Client: The target is bacterial dihydrofolate reductase: MVVSLIEKLANGSSCRQKIIIAAIDKNNLIGAGDALPWHIPEEYQQFLDFIAGNTVIWGRITWTLFSKIPPSKNNLVLSYEQLYLPGAQVVTSIAEAFRIAETFSQDIFIAGGASVYRQTLHLVDKLYLSVIHGEYSGDVYFPVFDPADWIVETHTAFERYDFLIYKAKSSV

The starting minibinder is: QLSEEEALARAREAYRALRRSGDYVPDPLTLELFRSGDPRKIQKFFRAMGVPGLSPEDAVRLARESLAE

Predicted structure:
């Protein structure tokens, strides 16, 4: 009895969450080349508030958009090139990023880009999605996901965007 | 309406094209998923990659083919 509870806690099922965080438009757009298609300071601040004090896994291009100020406690940047990135630890795979991130006690945020989202969607506990109002053009998209695989935990409407927290269904 | 074989053939070509584009490098985490043979998770993965319309069985088949390459 006691061993079974300890095993559940040791497996981290109740401690640390893996969270994709993204801003998307109505068509799942996330980027235009190496830039965001929009400028919404309120959403940017919300993003910074969520990741502060936590661990963030970044794709290399996405990191360059946010690296001017150390945005979080632990920053793991995916790059196959040997690079020096002030304020970050460079990792060569998502698997390595998670291995290192799981040594920390903080929640793990995955902040993109598209390839990182696509390869992590099947294993995250939650999606934090800002759905940006308006019409935009670009060429980088958030992965297609089936809403039936998710539970809407929170939906908050703001002037320039809606914020949704999706929780992954644990059914198998 | 495409047959299952035609749908799988299109999915195979789309995934191979994505791998060759340089915009996607399969992560060791993805290879571990493919080795697991978990049909629902592998199907979700291919849907997220823009390769929809695969049954869970065909998703596993495509994953196995990808590992053999």
């Amino acid at each position: 009895m006691v061993v079974s509870l300890i095993e559940k806690l040791a497996n981290g099922s109740s401690c640390r969450q893996k969270i994709i965080i993204a801003a998307i438009d109505k068509n799942n757009l996330i980027g235009a080349g190496d830039a965001l298609p929009w400028h919404i300071p309120e959403e940017y601040q919300q993003f910074l508030d969520f990741i502060a004090g936590n661990t963030v896994i970044w794709g290399r291009i996405t990191w360059t958009l946010f690296s001017k100020i150390p945005p979080s406690k632990n920053n793991l940047v995916l790059s196959y090139e040997q690079l020096y990135l002030p304020g970050a630890q460079v990792v060569t795979s998502i698997a390595e990023a998670f291995r290192i991130a799981e040594t920390f006690s903080q929640d793990i945020f995955i902040a993109g880009g598209a390839s990182v989202y696509r390869q992590t969607l099947h294993l995250v506990d939650k999606l934090y999605l800002s759905v940006i109002h308006g019409e935009y053009s670009g060429d980088v998209y958030f992965p297609v996901f089936d809403p039936a695989d998710w539970i809407v935990e929170t939906h908050t409407a703001f002037e320039r965007y809606d914020f949704l927290i999706y929780k992954a269904k644990s059914s198998v | 309406q495409l047959s299952e074989e035609e749908a799988l053939a299109r999915a195979r070509e789309a995934y191979r094209a994505l791998r060759r584009s340089g915009d996607y490098v399969p992560d060791p985490l993805t290879l571990e998923l493919f080795r697991s043979g978990d049909p629902r998770k592998i199907q979700k993965f291919f849907r997220a990659m823009g390769v929809p319309g695969l049954s869970p069985e065909d998703a596993v088949r495509l994953a196995r083919e990808s590992l053999a390459e």

Consultant: Every structure and binding effect here is a computer prediction, not a measurement.

Client: Would Y24L/D27A strengthen the binder's grip on the target?

Consultant: No, the predicted grip is far weaker, with no reliable bound arrangement. Both positions lie in the loop before binder helix 2. Y24 rests against target Q119, while D27 hydrogen-bonds to Q119 and to the backbone of target I94 and A95. Alanine cannot make side-chain hydrogen bonds, a likely cost, though Y24L may contribute.

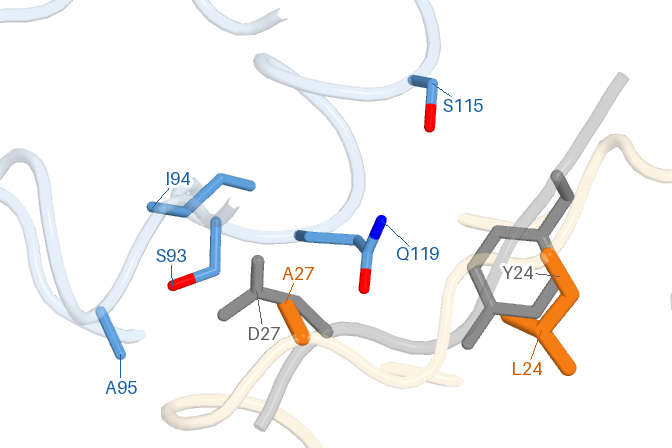
Y24L/D27A overlaid on the earlier pose near target I94, A95 and Q119, with old side chains gray, new ones orange and target residues blue. These views use one predicted model apiece and draw its polar contacts as dashes; the description keeps to bonds found in a majority of the models.

Client: Is D23N/P26V/L29K enhancing, neutral or detrimental for affinity?

Consultant: Strongly detrimental, as modelled, leaving no dependable complex. Binder loop residues D23 and P26 only graze target S115 and Q119, but L29, in helix 2, nestles against target I94, F98 and L123. A charged lysine in that greasy patch is the likeliest culprit.

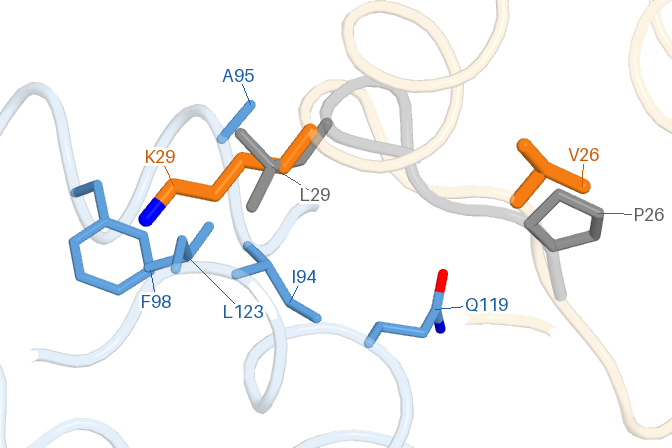
P26V and L29K overlaid on the earlier pose, with target I94, F98, Q119 and L123.

Client: Is the binder improved by R40K/K44E/A48G?

Consultant: It appears not; predicted binding worsens sharply and the placement becomes uncertain. In binder helix 3, R40 skims target V172, K44 lies against target D149, and A48 brushes target R118, L121, P143 and V144. Glutamate could repel D149, and glycine could loosen the helix.

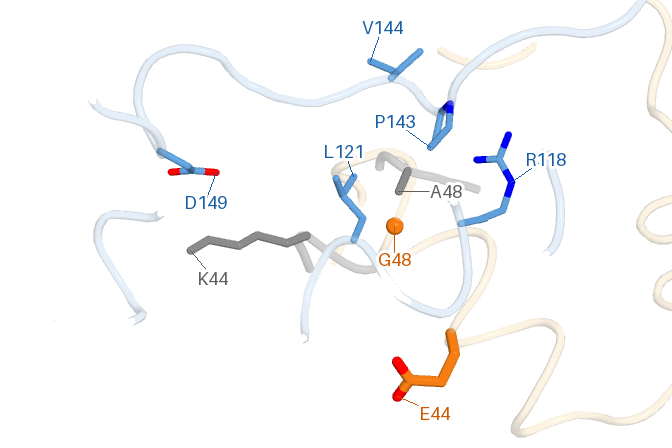
K44E and A48G, with target R118, L121, V144 and D149.

Client: Does Y24G/P28G undermine what the working design does well?

Consultant: Yes, severely: the prediction no longer settles on a complex. The binder gives up Y24's contact with target Q119 and, at the start of helix 2, P28's with target S93. Two glycines may also make the segment around D27 too flexible.

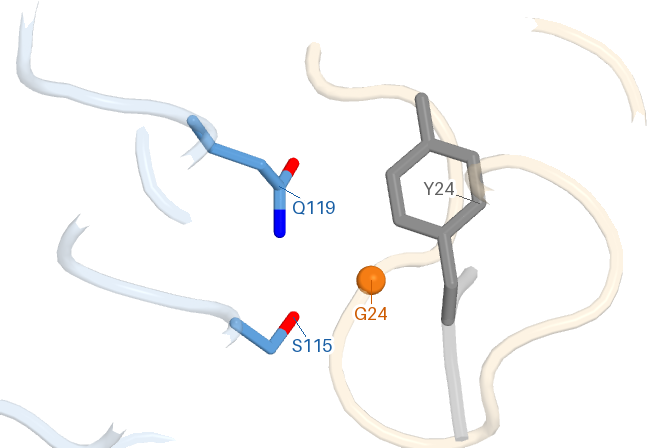
Y24G, with target S115 and Q119.

Client: Should A48D be considered a gain-of-binding variant?

Consultant: No, it is predicted to lose heavily, with no trustworthy docking. The binder's small A48 sits near target L121, P143 and V144. Despite target R118 nearby, this mostly nonpolar spot probably cannot accommodate a larger, charged group.

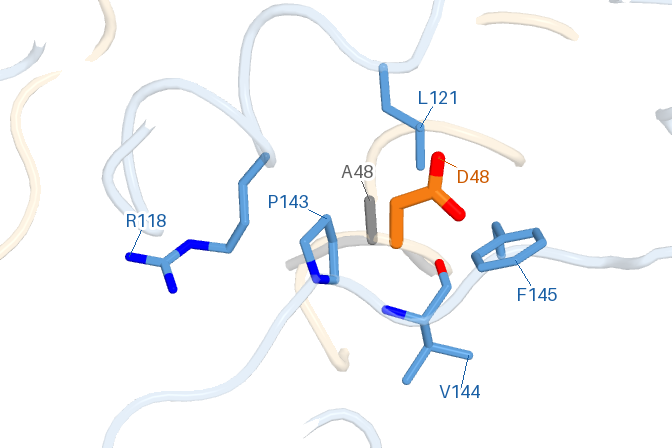
A48D overlaid on the earlier pose, with target R118, L121, P143 and V144.

Client: What does D27E do to binding strength?

Consultant: Predicted strength falls steeply, and no convincing complex forms. The charge is unchanged, so geometry seems to matter. Binder D27 meets the backbone of target I94 and A95 at the start of a helix, where aspartate can accept hydrogen bonds from exposed amides. One extra carbon probably spoils that fit.

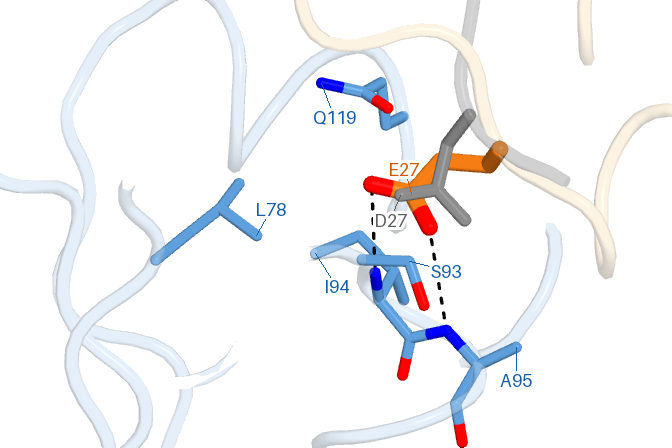
D27E, with target S93, I94, A95 and Q119.

Client: Would R47L strengthen the grip?

Consultant: Yes, it strengthens predicted binding and becomes the working design. In binder helix 3, R47 lies against target V144 and D146 without a salt bridge. Leucine keeps both contacts and adds target F145, suggesting that this loop favors nonpolar contact over charge. Binder L29 also picks up target A95.

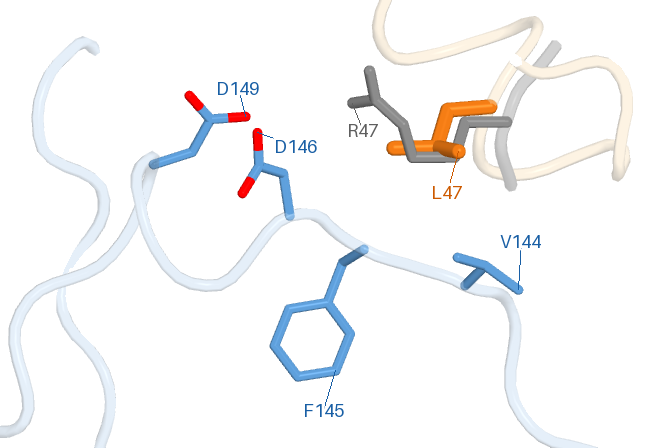
R47L, with target V144, F145, D146 and D149.

Client: How would you classify D27Y/P28H/T30Q?

Consultant: Very detrimental to computed affinity, with no credible bound position. These changes around the start of binder helix 2 disturb D27's hydrogen bonds, P28's contact with target S93, and T30's hydrogen bond to target Q119. All three replacements are bulkier and may crowd the site.

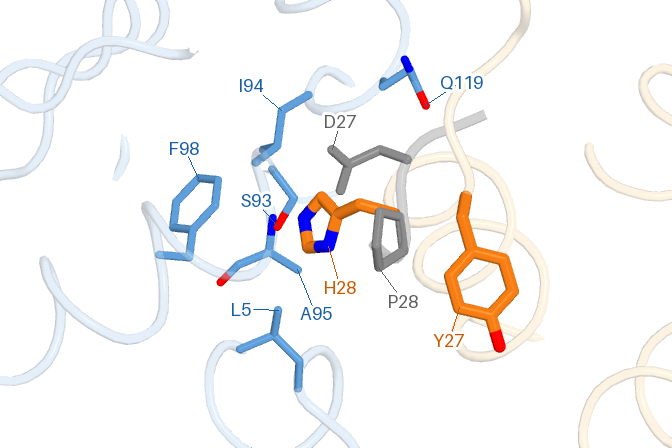
D27Y and P28H overlaid on the earlier pose, with target S93, I94, A95 and Q119.

Client: Does P28M/K41R improve the binder?

Consultant: It appears not; modelled binding is much worse and the docking unreliable. Binder P28 touches target S93, and K41, in helix 3, touches target H122. Arginine keeps the charge, whereas methionine gives up proline's rigidity beside D27, so I suspect P28M more.

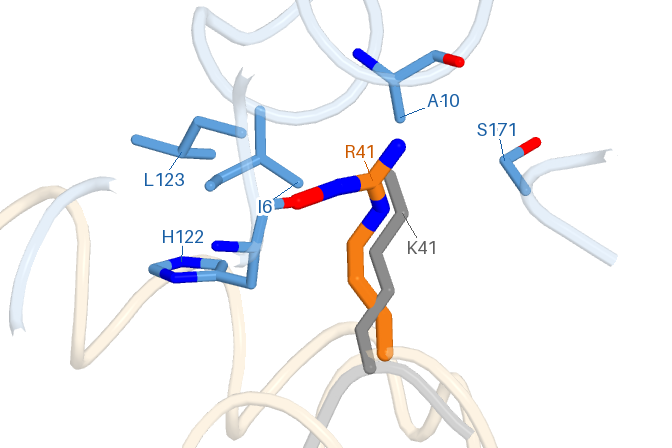
K41R, with target I6, H122 and L123.

Client: Does Y24H/K41R undermine the working design?

Consultant: No, it builds on it in the predictions, and both substitutions carry forward. Binder H24 keeps a ring against target Q119. R41 still touches target H122 and now hydrogen-bonds to its backbone, plausibly through arginine's longer reach. Binder L29, K44 and A48 also gain contact with target I6, H122 and R118, respectively. Neither substitution earns sole credit, but P28M now looks more responsible for the previous loss.

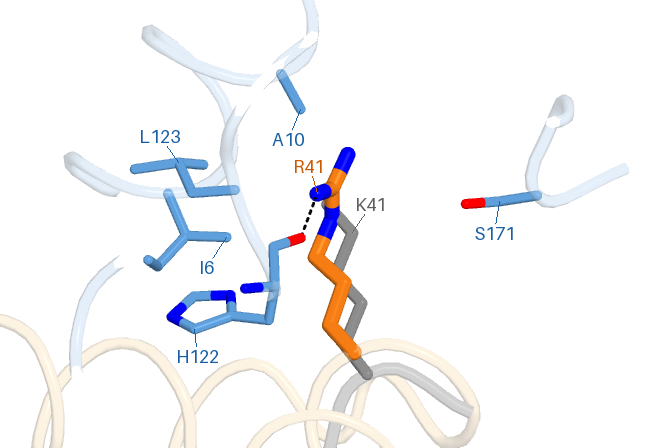
K41R, with target I6, A10, H122 and L123.

Client: Is Q1R a gain-of-binding variant?

Consultant: No, its predicted effect is about neutral, so it is not kept. Neither glutamine nor arginine at the binder's N-terminus makes lasting contact with the target.

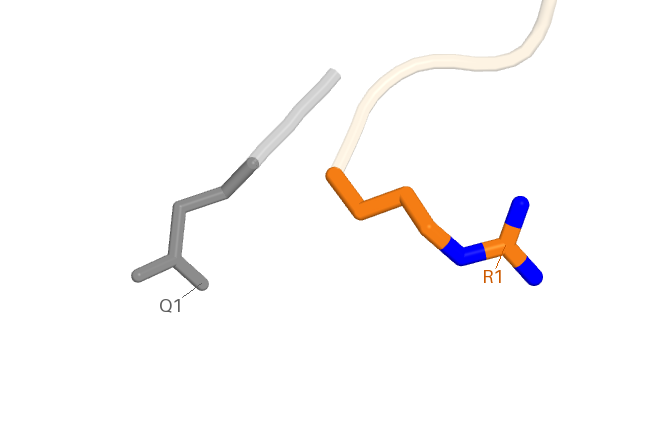
Q1R, with no target residue close enough to draw.

Client: How does E4P/D58S affect binding strength?

Consultant: Predicted strength is essentially unaffected, and the working design stays. These positions, in binder helices 1 and 4, remain clear of the target, so the two negative charges seem dispensable.

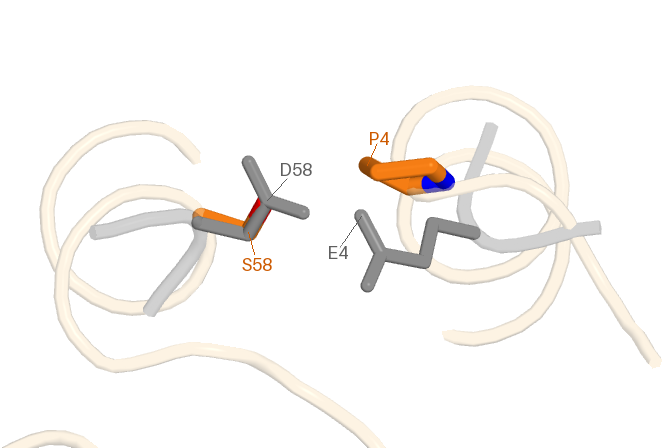
E4P/D58S, with no target residue near enough to show.

Client: Would V60A tighten the grip?

Consultant: No, it weakens the predicted grip. Neither side chain engages the target from binder helix 4, so the contacts do not explain the loss. Alanine might support the binder's own fold less well.

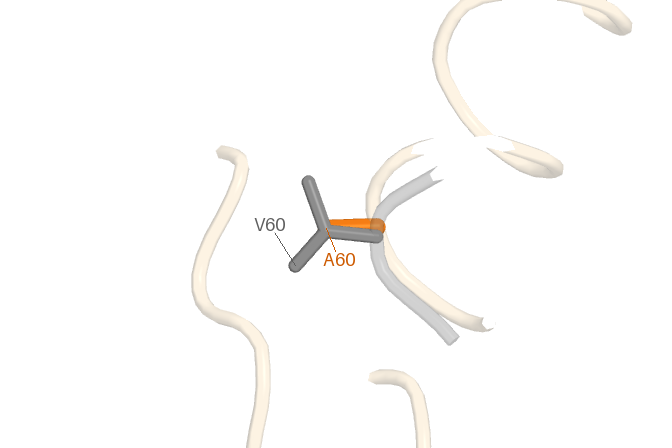
V60A, with no target residue within drawing range.

Client: Is H24D/L33W enhancing, neutral or detrimental?

Consultant: Highly detrimental in the model, which finds no secure placement. Aspartate removes the binder's ring from target Q119, and tryptophan may be too large where L33, in helix 2, fits against target I6 and H122. Either could be responsible.

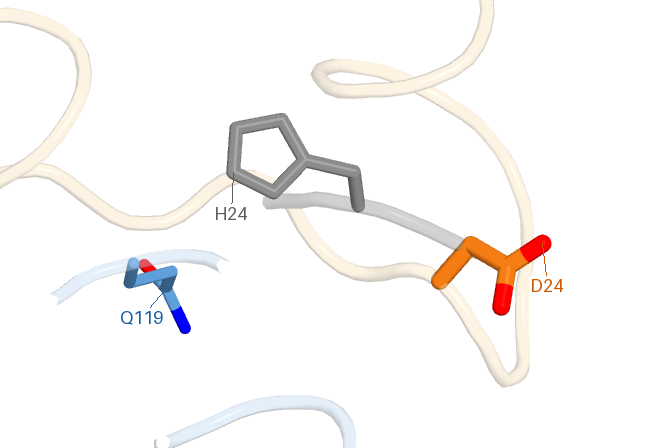
H24D overlaid on the earlier pose, with target Q119.

Client: Is the binder improved by R40D/K44S/M49T?

Consultant: It appears not; predicted binding drops drastically, with no well-defined complex. In the working design's helix 3, R40 forms a salt bridge with target D149, K44 touches target H122 and D149, and M49 leans on target R118. The variant sets an acid opposite D149 and shortens the other two side chains, probably weakening this whole face.

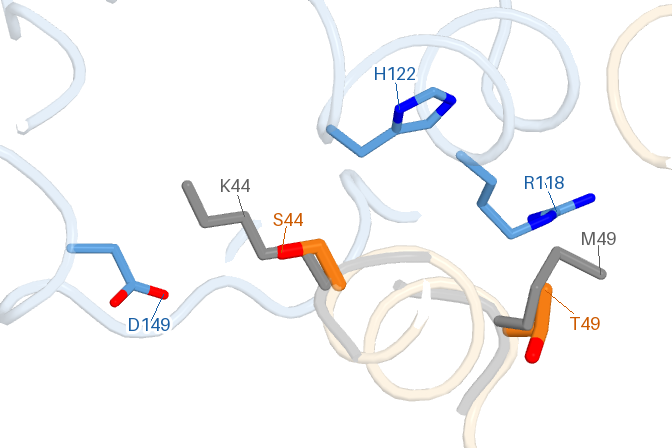
K44S and M49T overlaid on the earlier pose, with target R118, H122 and D149.

Client: Does E4P/V51M/V60A undermine the working design?

Consultant: No, it improves predicted binding, and all three carry forward. None engages the target before or after, so their contacts offer no explanation. V60A alone was unfavorable, and E4P was part of a neutral pair. V51M, in the loop after binder helix 3, might compensate for the smaller A60 within the fold, but it is never tested alone.

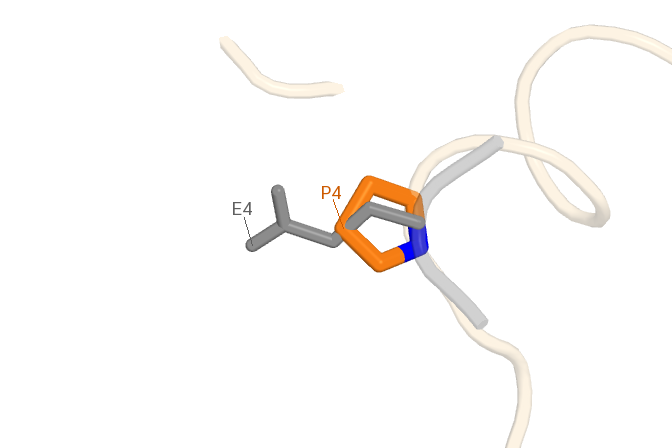
E4P, with no target residue close enough to appear.

Client: Should L33V/A48V count as a gain-of-binding variant?

Consultant: No, the predicted loss is large, and the bound position becomes doubtful. Binder L33 reaches target I6 and H122, while A48 sits against target R118. Valine may be too short at the first site and too bulky at the second, and it suits helices less well than either original.

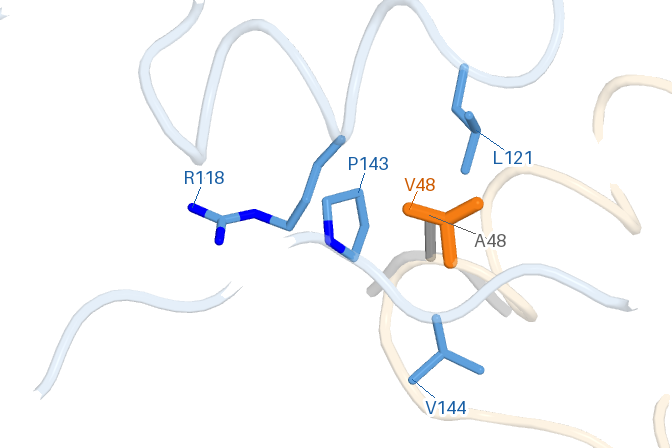
A48V overlaid on the earlier pose, with target R118, L121, P143 and V144.

Client: Which design is best overall?

Consultant: The one carrying E4P/Y24H/K41R/R47L/V51M/V60A, which is predicted to bind far better than the start, with a confidently modelled interface: QLSPEEALARAREAYRALRRSGDHVPDPLTLELFRSGDPRRIQKFFLAMGMPGLSPEDAARLARESLAE

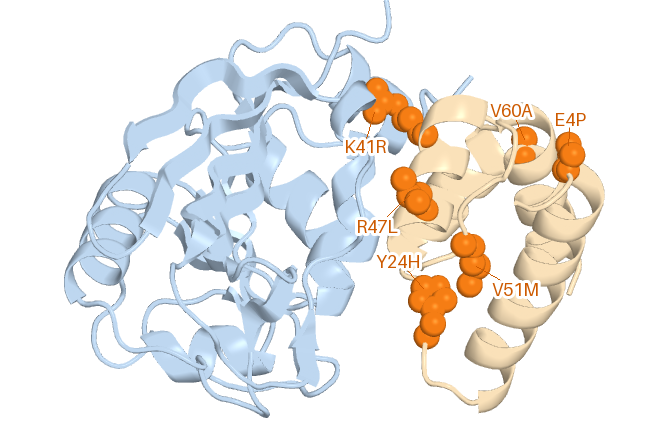
The final complex, with the target pale blue, the binder pale orange and side chains that differ from the start as orange spheres.

Client: What does this target want from a binder?

Consultant: Around binder helix 2, the predictions favor aspartate at 27 for the backbone of target I94 and A95, proline at 28, and threonine at 30 to hydrogen-bond with target Q119. A ring at 24, histidine or tyrosine, also meets Q119, as does binder F45. Leucines at 29 and 33 cover the nonpolar surface around target I6, I94, F98 and L123. In the final model, binder E32 adds a salt bridge to target R99 and a hydrogen bond to target L5's backbone.

Along helix 3, they favor positive residues at 40 and 44 near target D149, arginine at 41 for target H122, and leucine at 47 against target V144 and F145. Small A48 and long M49 meet target R118.

The clearest things to avoid are lengthening D27 and putting an acid at 48, each very costly alone in the predictions. Combined substitutions also warn, less directly, against charge at 29, acids facing target D149, replacing P28, and resizing L33 or A48.